The binder, a 112-residue nanobody (VHH), covers a surface formed mostly by loops, with a few helix and strand residues, on a cupin from the Terrabacteria group. The patch mixes charged, polar and aromatic side chains.

Target sequence, possibly one domain of the protein: MNMLPASLVEIGASFAQTYQPVLDFHGWKVAMLRHFDVVAPETFYRVERHWNTNEVFILSAGQADLIICEGDAKPTTAHVFPMQLNVAYNIQQSVWHHVVMSPDAHIILFERSETSLETTDYAELPADVVTRIKAQFTVKLSVG

Starting nanobody: EVQLVESGGGLVQAGGSLRLSCVASGITGGLKRMAWYRQPPGNERDWVATILDDKPYYADSVKGRFTVSRDNAKNTLYLQMNSLEPEDTATYYCWDDDREIWGQGTLVTVSS

Structure prediction before any mutation:
């Protein structure tokens, strides 16, 4: 790889199996999201929302299902959407959501830099709801 | 305040075994999802294994060689590492996903 001066071009990359921010500029972060336990189909049990940011997801490899829930104080009706490669999904702030990913999947993610536990809510879903949502996944379940 | 303290790291020959422990203290709620990550020298911290409601999950690179378990009475997470390879050399960190807290890490060195 050619070395570029960081003052001219900041380069961010990650191949780690996790959520990894790689660039942070003007109040936005770019992150690489790869398969790990949090986004594995078999471990799904809750959804999250962020008060202070949208999240943009772009699937660049593999397979992923986006879970979007209606509702305000609590998630209600859940929708499962198979993501298409190289399509940008702009999840609106405060919308209940989650994503599940195949082992080879890669998502490029954008969100506000200040996103934290203090600005994020989680909602555990009832076991019967989780079962019905999992039945709709198109991502292949791993053998555990 | 919850704190995670790892132990059990050290120097081991390739093919050998080690057992890591992570003791969680200051628990005021349940422990639902806990995980092991590792950071090889000069590299990124990478996911290794998770236990969620007593079900284990593993990264492909360690599947079949590593076993994660938990003793809920002792608030202790374990990582049994068998058939160690030099590529497993890293600082191993315990992670409490519910509270987003890291331990301080324990160094594992696998010599060829």
């Amino acid at each position: 790889m050619n070395m570029l001066p960081a003052s001219l071009v900041e380069i961010g990359a990650s191949f780690a199996q996790t959520y990894q921010p790689v660039l942070d500029f003007h109040g936005w972060k770019v992150a690489m999201l790869r398969h790990f336990d949090v986004v594995a189909p078999e471990t799904f049990y809750r959804v999250e929302r962020h008060w202070n940011t949208n999240e943009v997801f772009i699937l660049s490899a593999g397979q992923a299902d986006l879970i979007i829930c209606e509702g305000d104080a609590k998630p209600t009706t859940a929708h499962v959407f198979p993501m298409q490669l190289n399509v940008a999904y702009n999840i609106q702030q405060s919308v209940w959501h989650h994503v599940v990913m195949s082992p080879d999947a890669h998502i490029i993610l954008f969100e506000r830099s200040e996103t934290s536990l203090e600005t994020t809510d989680y909602a555990e879903l009832p076991a019967d709801v989780v079962t019905r949502i999992k039945a709709q996944f198109t991502v292949k379940l791993s053998v555990g | 305040e919850v704190q995670l303290v790892e132990s059990g790291g050290g120097l081991v020959q390739a093919g050998g075994s080690l057992r890591l422990s992570c003791v969680a203290s200051g628990i005021t709620g349940g422990l639902k999802r806990m995980a092991w990550y590792r950071q090889p020298p000069g590299n990124e911290r990478d996911w290794v294994a998770t236990i969620l409601d007593d079900k284990p999950y593993y990264a492909d690179s360690v599947k079949g060689r590593f076993t994660v378990s938990r003793d809920n009475a002792k608030n202790t997470l374990y990582l049994q590492m068998n058939s160690l390879e030099p590529e497993d050399t890293a600082t191993y960190y315990c992670w409490d996903d519910d509270r987003e807290i890291w331990g301080q890490g324990t160094l594992v060195t696998v010599s060829s």

All structures and outcomes here are computed predictions, not assay measurements. Numbering is sequential along each chain and follows no antibody scheme. Each design mutates the template, meaning the best binder so far.

## Design 1: p.Leu52Phe and p.Tyr57Leu

In CDR2, Leu52 rests against target Thr43 and Tyr45, and Tyr57 against target Glu42 and Thr43. The pair of mutations is predicted to boost binding, and this design becomes the template.

Phe52 keeps the same partners, while Leu57 meets target Asp37. Binder Arg33 loses its salt bridge to target Asp37 and gains a hydrogen bond to the target Thr43 backbone. A ring may suit the surface beside Tyr45, but neither mutation can be credited alone.

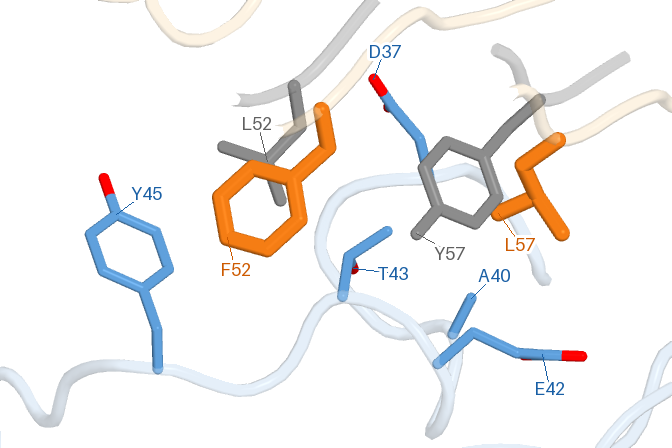
Mutations p.Leu52Phe and p.Tyr57Leu near target Asp37, Glu42, Thr43 and Tyr45, with old side chains gray, new ones orange and target residues blue. The close-ups each come from a single predicted structure, whose polar contacts are dashed; a bond that most other predictions lack is treated as absent in the text.

## Design 2: p.Thr50Arg

Thr50 in CDR2 sits against target Asp37 and hydrogen-bonds to it. Arginine makes a far poorer predicted binder and is not kept.

The complex cannot be modelled reliably. Although its charge complements aspartate, arginine is probably too long for this close contact.

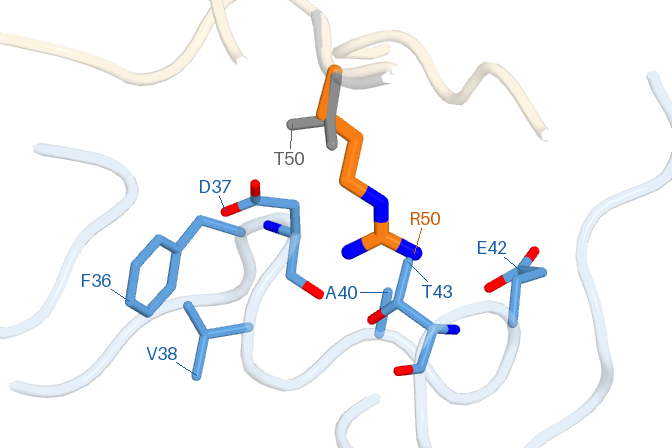
Mutation p.Thr50Arg overlaid on the template pose, near target Phe36, Asp37 and Thr43.

## Design 3: p.Asp97Phe

Asp97 in CDR3 forms a salt bridge with target Arg46. With phenylalanine, predicted affinity decreases sharply, and the template stands.

No dependable binding orientation emerges. A bulky nonpolar ring may be ill suited to this charged part of the site.

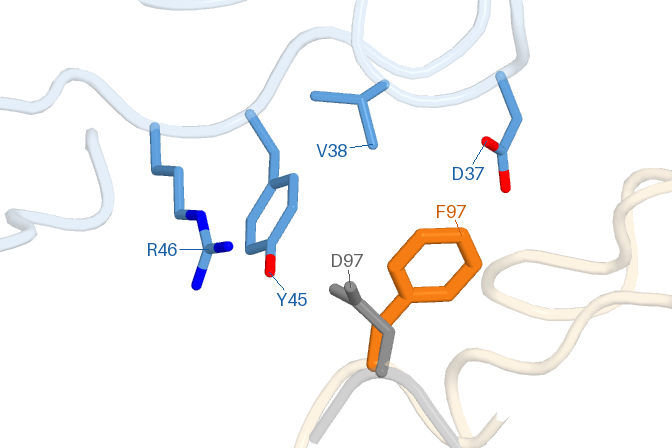
Mutation p.Asp97Phe overlaid on the template pose, near target Val38, Tyr45 and Arg46.

## Design 4: p.Arg33Trp

Arg33 in CDR1 hydrogen-bonds to the backbone of target Thr43. The tryptophan design greatly outperforms the template in silico and replaces it.

Trp33 hydrogen-bonds to target Asp37 and lies against Asp37, Val38, Thr43 and Tyr45. The indole probably succeeds by combining a broad face with a hydrogen-bond donor. Binder Glu44 and Trp47 gain contacts with target Gln20 and His35, respectively, while Leu57 leaves Asp37. The improvement comes despite lost salt bridges from binder Lys32 to target Glu124 and from binder Asp97 to target Arg46.

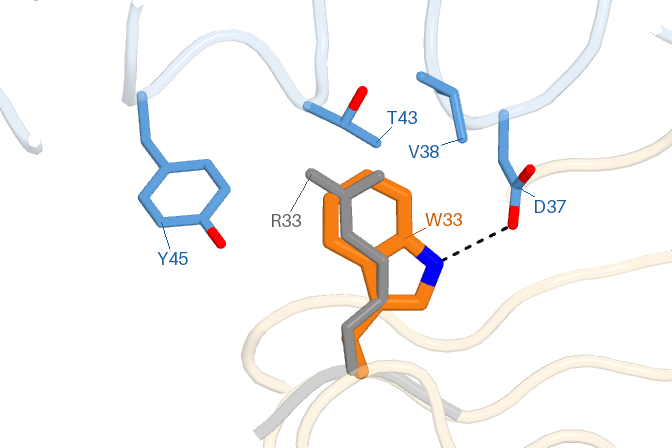
Mutation p.Arg33Trp with target Asp37, Val38, Thr43 and Tyr45.

## Design 5: p.Trp33Gly and p.Phe52His

Trp33 spans target Asp37, Val38, Thr43 and Tyr45, and Phe52 touches Thr43 in this template. Together the mutations are predicted to diminish binding severely, so both are dropped.

The binder's placement becomes uncertain. Removing the indole is a plausible cause, although the more polar histidine may contribute.

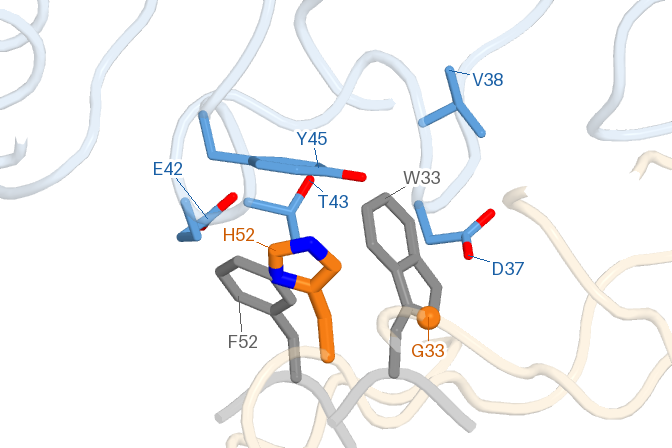
Mutations p.Trp33Gly and p.Phe52His with target Asp37, Val38, Thr43 and Tyr45.

## Design 6: p.Trp33Tyr

Tyrosine replaces the indole that bonds to target Asp37 and covers Val38, Thr43 and Tyr45. This design is a poorer predicted binder, and Trp33 stays.

Tyr33 retains the hydrogen bond and most of the packing but misses Val38. Its smaller ring may cover the patch less fully, and new contacts elsewhere, including binder Tyr37 against target Phe36, do not compensate.

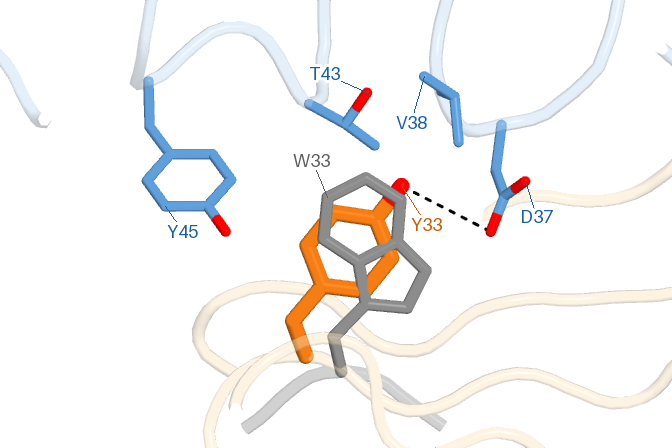
Mutation p.Trp33Tyr with target Asp37, Val38, Thr43 and Tyr45.

## Design 7: p.Thr50Tyr and p.Ala59Val

In CDR2, Thr50 hydrogen-bonds to target Asp37, whereas Ala59 has no persistent target contact. Predicted affinity decreases steeply, and neither mutation is retained.

The model gives no trustworthy complex. Crowding by tyrosine near Asp37 would agree with design 2, but an effect of Val59 cannot be excluded.

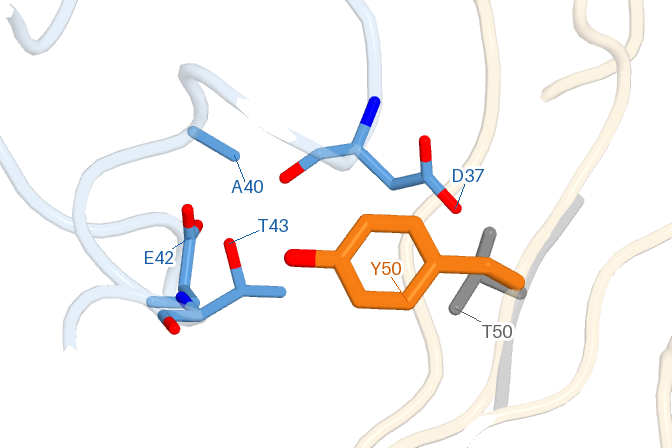
Mutation p.Thr50Tyr overlaid on the template pose, near target Asp37, Glu42 and Thr43.

## Design 8: p.Leu57Ile and p.Asp97Phe

Leu57 now rests against target Glu42, and Asp97 has no regular partner on the target. The design underperforms heavily in silico and is set aside.

Its contacts cannot be assigned with confidence. Phe97, already unfavorable in design 3, may be responsible, leaving the effect of isoleucine's different branching unknown.

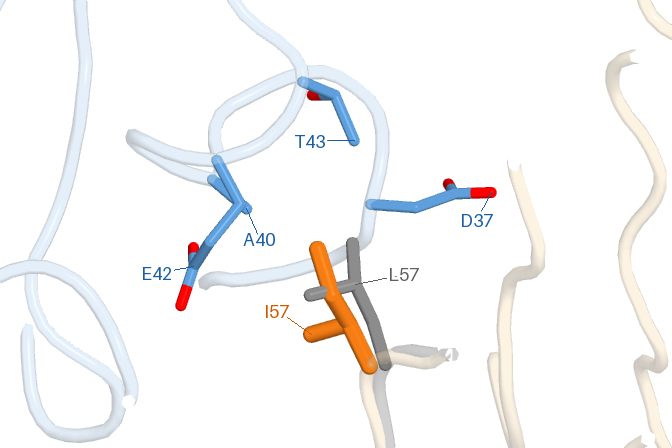
Mutation p.Leu57Ile overlaid on the template pose, near target Asp37, Glu42 and Thr43.

## Design 9: p.Ala35Gly and p.Leu57Tyr

Ala35 in CDR1 grazes target Asp37, and Leu57, which reverts to its starting tyrosine, contacts target Glu42. The result is a much poorer predicted binder, so the template is unchanged.

No convincing complex is predicted. Glycine may loosen the binder's fold, or tyrosine may fit badly; this design does not separate the two.

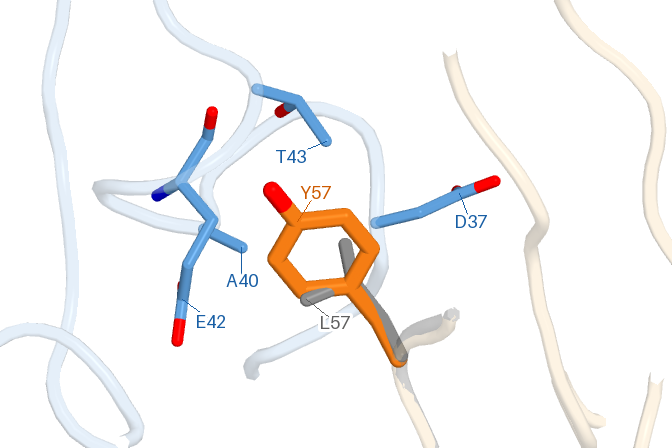
Mutation p.Leu57Tyr overlaid on the template pose, near target Ala40, Glu42 and Thr43.

## Design 10: p.Leu57Tyr

Here the only change is the reversion of Leu57, beside target Glu42. It is predicted to diminish binding strongly, and leucine is kept.

Tyr57 touches target Glu42 and Thr43, and the salt bridges to target Glu124 and Arg46 return. These contacts do not explain the decline. The reversion is nevertheless harmful by itself in this template, and could account for design 9.

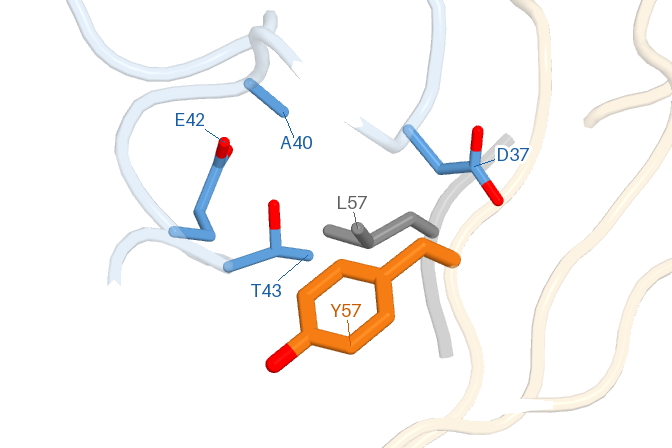
Mutation p.Leu57Tyr with target Asp37, Ala40, Glu42 and Thr43.

## Design 11: p.Asp97Tyr and p.Glu100Ile

In CDR3, Asp97 lacks a stable target contact and Glu100 only brushes target Leu117. Predicted affinity decreases greatly, and both mutations are discarded.

The binding geometry is unresolved. Exchanging two acidic residues for more hydrophobic ones may alter the loop, but the sparse original contacts offer no clear explanation.

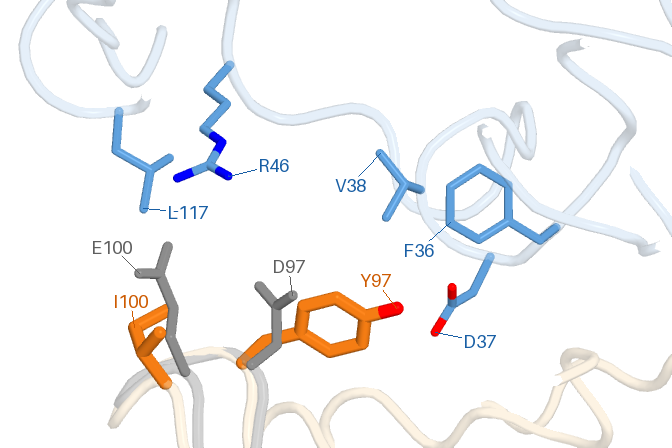
Mutations p.Asp97Tyr and p.Glu100Ile overlaid on the template pose, near target Val38, Arg46 and Leu117.

## Design 12: p.Thr50Leu and p.Asp97Pro

Thr50 supplies a hydrogen bond to target Asp37, while Asp97 makes no lasting contact. This combination underperforms in silico by a wide margin and is not carried forward.

The binder shifts on the target. Leu50 touches target Asp37 and Thr43 without the hydrogen bond, and Pro97 skims Asp37 and Val38. Binder Trp33 also loses its bond to Asp37 and its contact with target Tyr45. Weakened bonding around Asp37 is a likely cause, though either mutation could drive the shift.

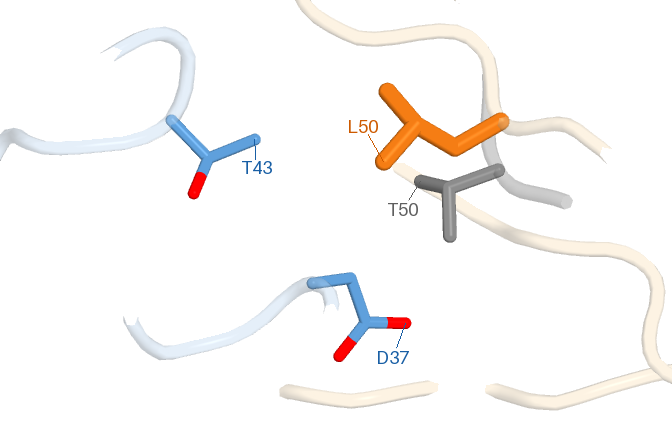
Mutation p.Thr50Leu with target Asp37 and Thr43.

## Design 13: p.Thr50His

Histidine, also a potential hydrogen-bond donor, replaces the threonine bonded to target Asp37. The design is a far poorer predicted binder, and Thr50 remains.

The prediction settles on no reliable arrangement. As with arginine, the ability to donate a bond appears insufficient when the side chain is large.

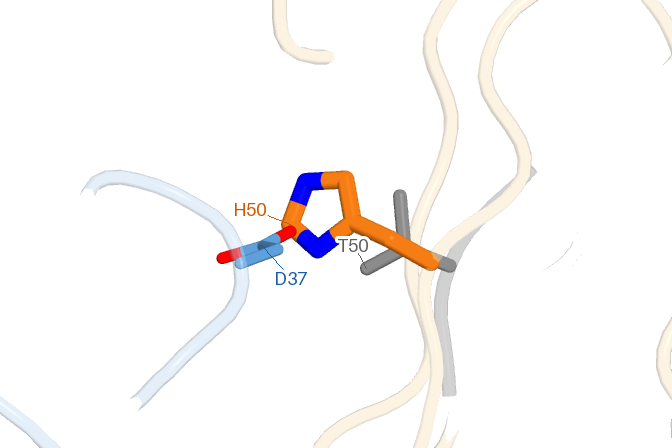
Mutation p.Thr50His overlaid on the template pose, beside target Asp37.

## Design 14: p.Asp98Glu

Asp98 in CDR3 does not consistently touch the target. Predicted affinity is essentially unchanged with glutamate, and the template is retained.

Glu98 likewise finds no steady partner, so an extra methylene with the same charge probably matters little here.

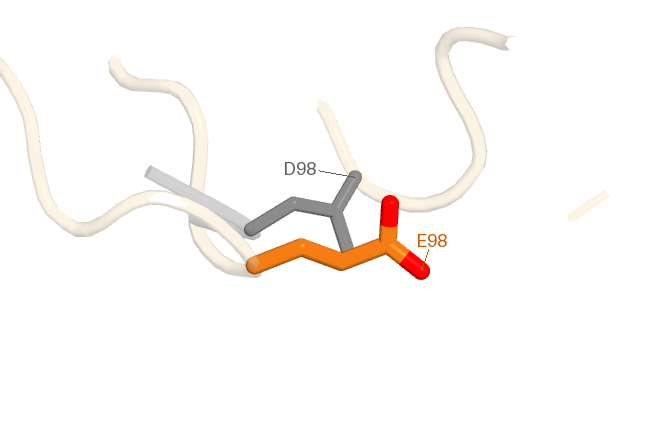
Mutation p.Asp98Glu, with no target residue close enough to be drawn.

## Design 15: p.Trp33Lys

A flexible cation replaces the ring lying across target Asp37, Val38, Thr43 and Tyr45. The mutation is predicted to diminish binding greatly and is rejected.

Lys33 bonds to the Asp37 backbone and touches Thr43, but misses Val38 and Tyr45. Binder Trp47 and Leu57 lose contact with target His35 and Glu42, respectively. The salt bridges to target Glu124 and Arg46 reappear, yet apparently cannot substitute for broad aromatic packing.

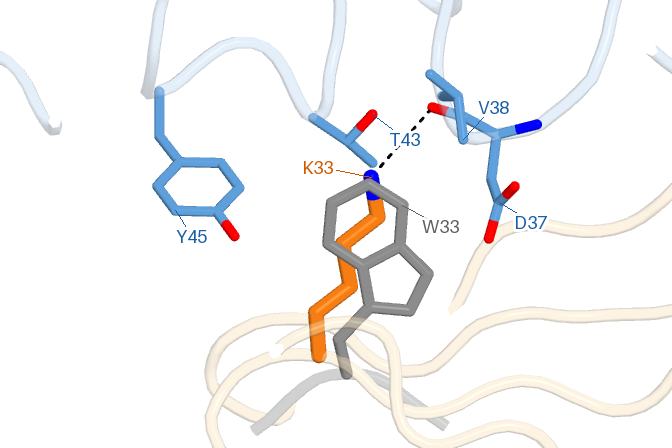
Mutation p.Trp33Lys with target Asp37, Val38, Thr43 and Tyr45.

## Design 16: p.Trp95Ala, p.Asp97Lys and p.Asp98Glu

None of the three original CDR3 residues holds a persistent target contact. The triple mutant is a far better predicted binder and becomes the template.

Ala95 still has no steady contact, and Lys97 lightly touches target Asp37, Val38 and Arg46. The Glu98 backbone hydrogen-bonds to Arg46, although its side chain lies near the like charge of target Glu124. Binder Lys32 gains contact with target Tyr45, and binder Tyr37 with target Phe36 and Asp37. Meanwhile, binder Trp33 leaves target Thr43, and binder Glu44 leaves target Ser14 and Ala16.

A rearranged CDR3 may seat the binder better. Because p.Asp98Glu alone is neutral, the gain appears to need at least one of the other mutations, whose separate roles are unknown.

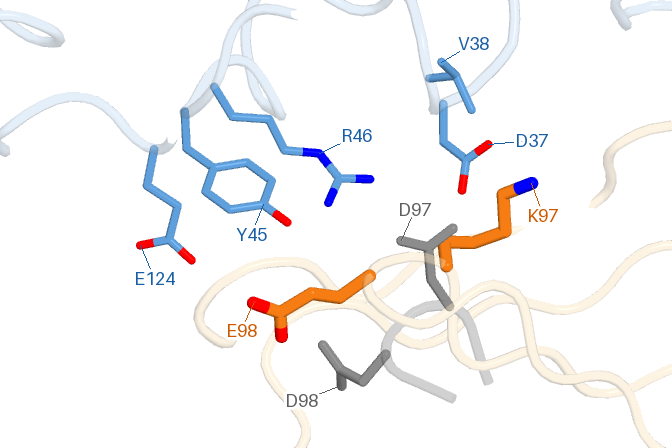
Mutations p.Asp97Lys and p.Asp98Glu with target Asp37, Val38, Tyr45, Arg46 and Glu124.

## What the predictions favor

Design 16 is the best overall, with a confidently modelled interface and far better predicted binding than the start. It carries p.Arg33Trp, p.Leu52Phe, p.Tyr57Leu, p.Trp95Ala, p.Asp97Lys and p.Asp98Glu.

Final nanobody: EVQLVESGGGLVQAGGSLRLSCVASGITGGLKWMAWYRQPPGNERDWVATIFDDKPLYADSVKGRFTVSRDNAKNTLYLQMNSLEPEDTATYYCADKEREIWGQGTLVTVSS

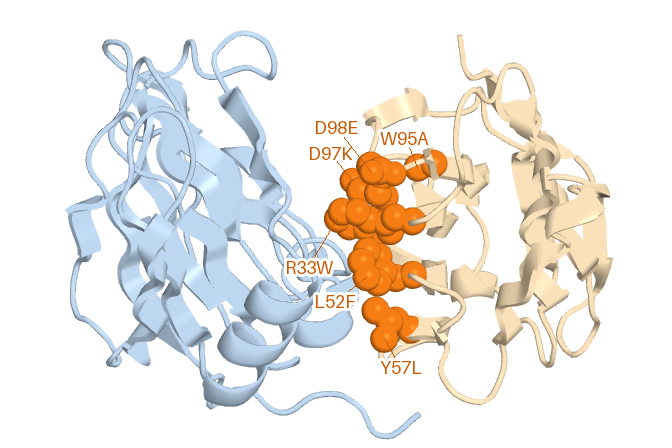
The final complex, with the target pale blue, the binder pale orange and side chains that differ from the start as orange spheres.

The predictions favor surrounding target Asp37 with neutral hydrogen-bond donors, here binder Trp33, Tyr37 and Thr50, while aromatic rings cover nearby target Phe36, Val38 and Tyr45. Binder position 33 does best with a broad indole, and position 50 with small, polar threonine. Leucine is preferred to tyrosine at position 57, beside target Glu42. Phe52 covers target Thr43 and Tyr45, though its individual benefit is untested. The framework also contributes, with Asp46 and Trp47 bonding to the target Gln17 backbone. In CDR3, Ala95, Lys97 and Glu98 are favored as a set.

The predictions disfavor bulky residues at binder position 50, flexible cations at 33, tyrosine at 57 and phenylalanine at 97. They also argue against pursuing salt bridges to target Arg46 and Glu124 at the expense of close packing and hydrogen bonding around Asp37.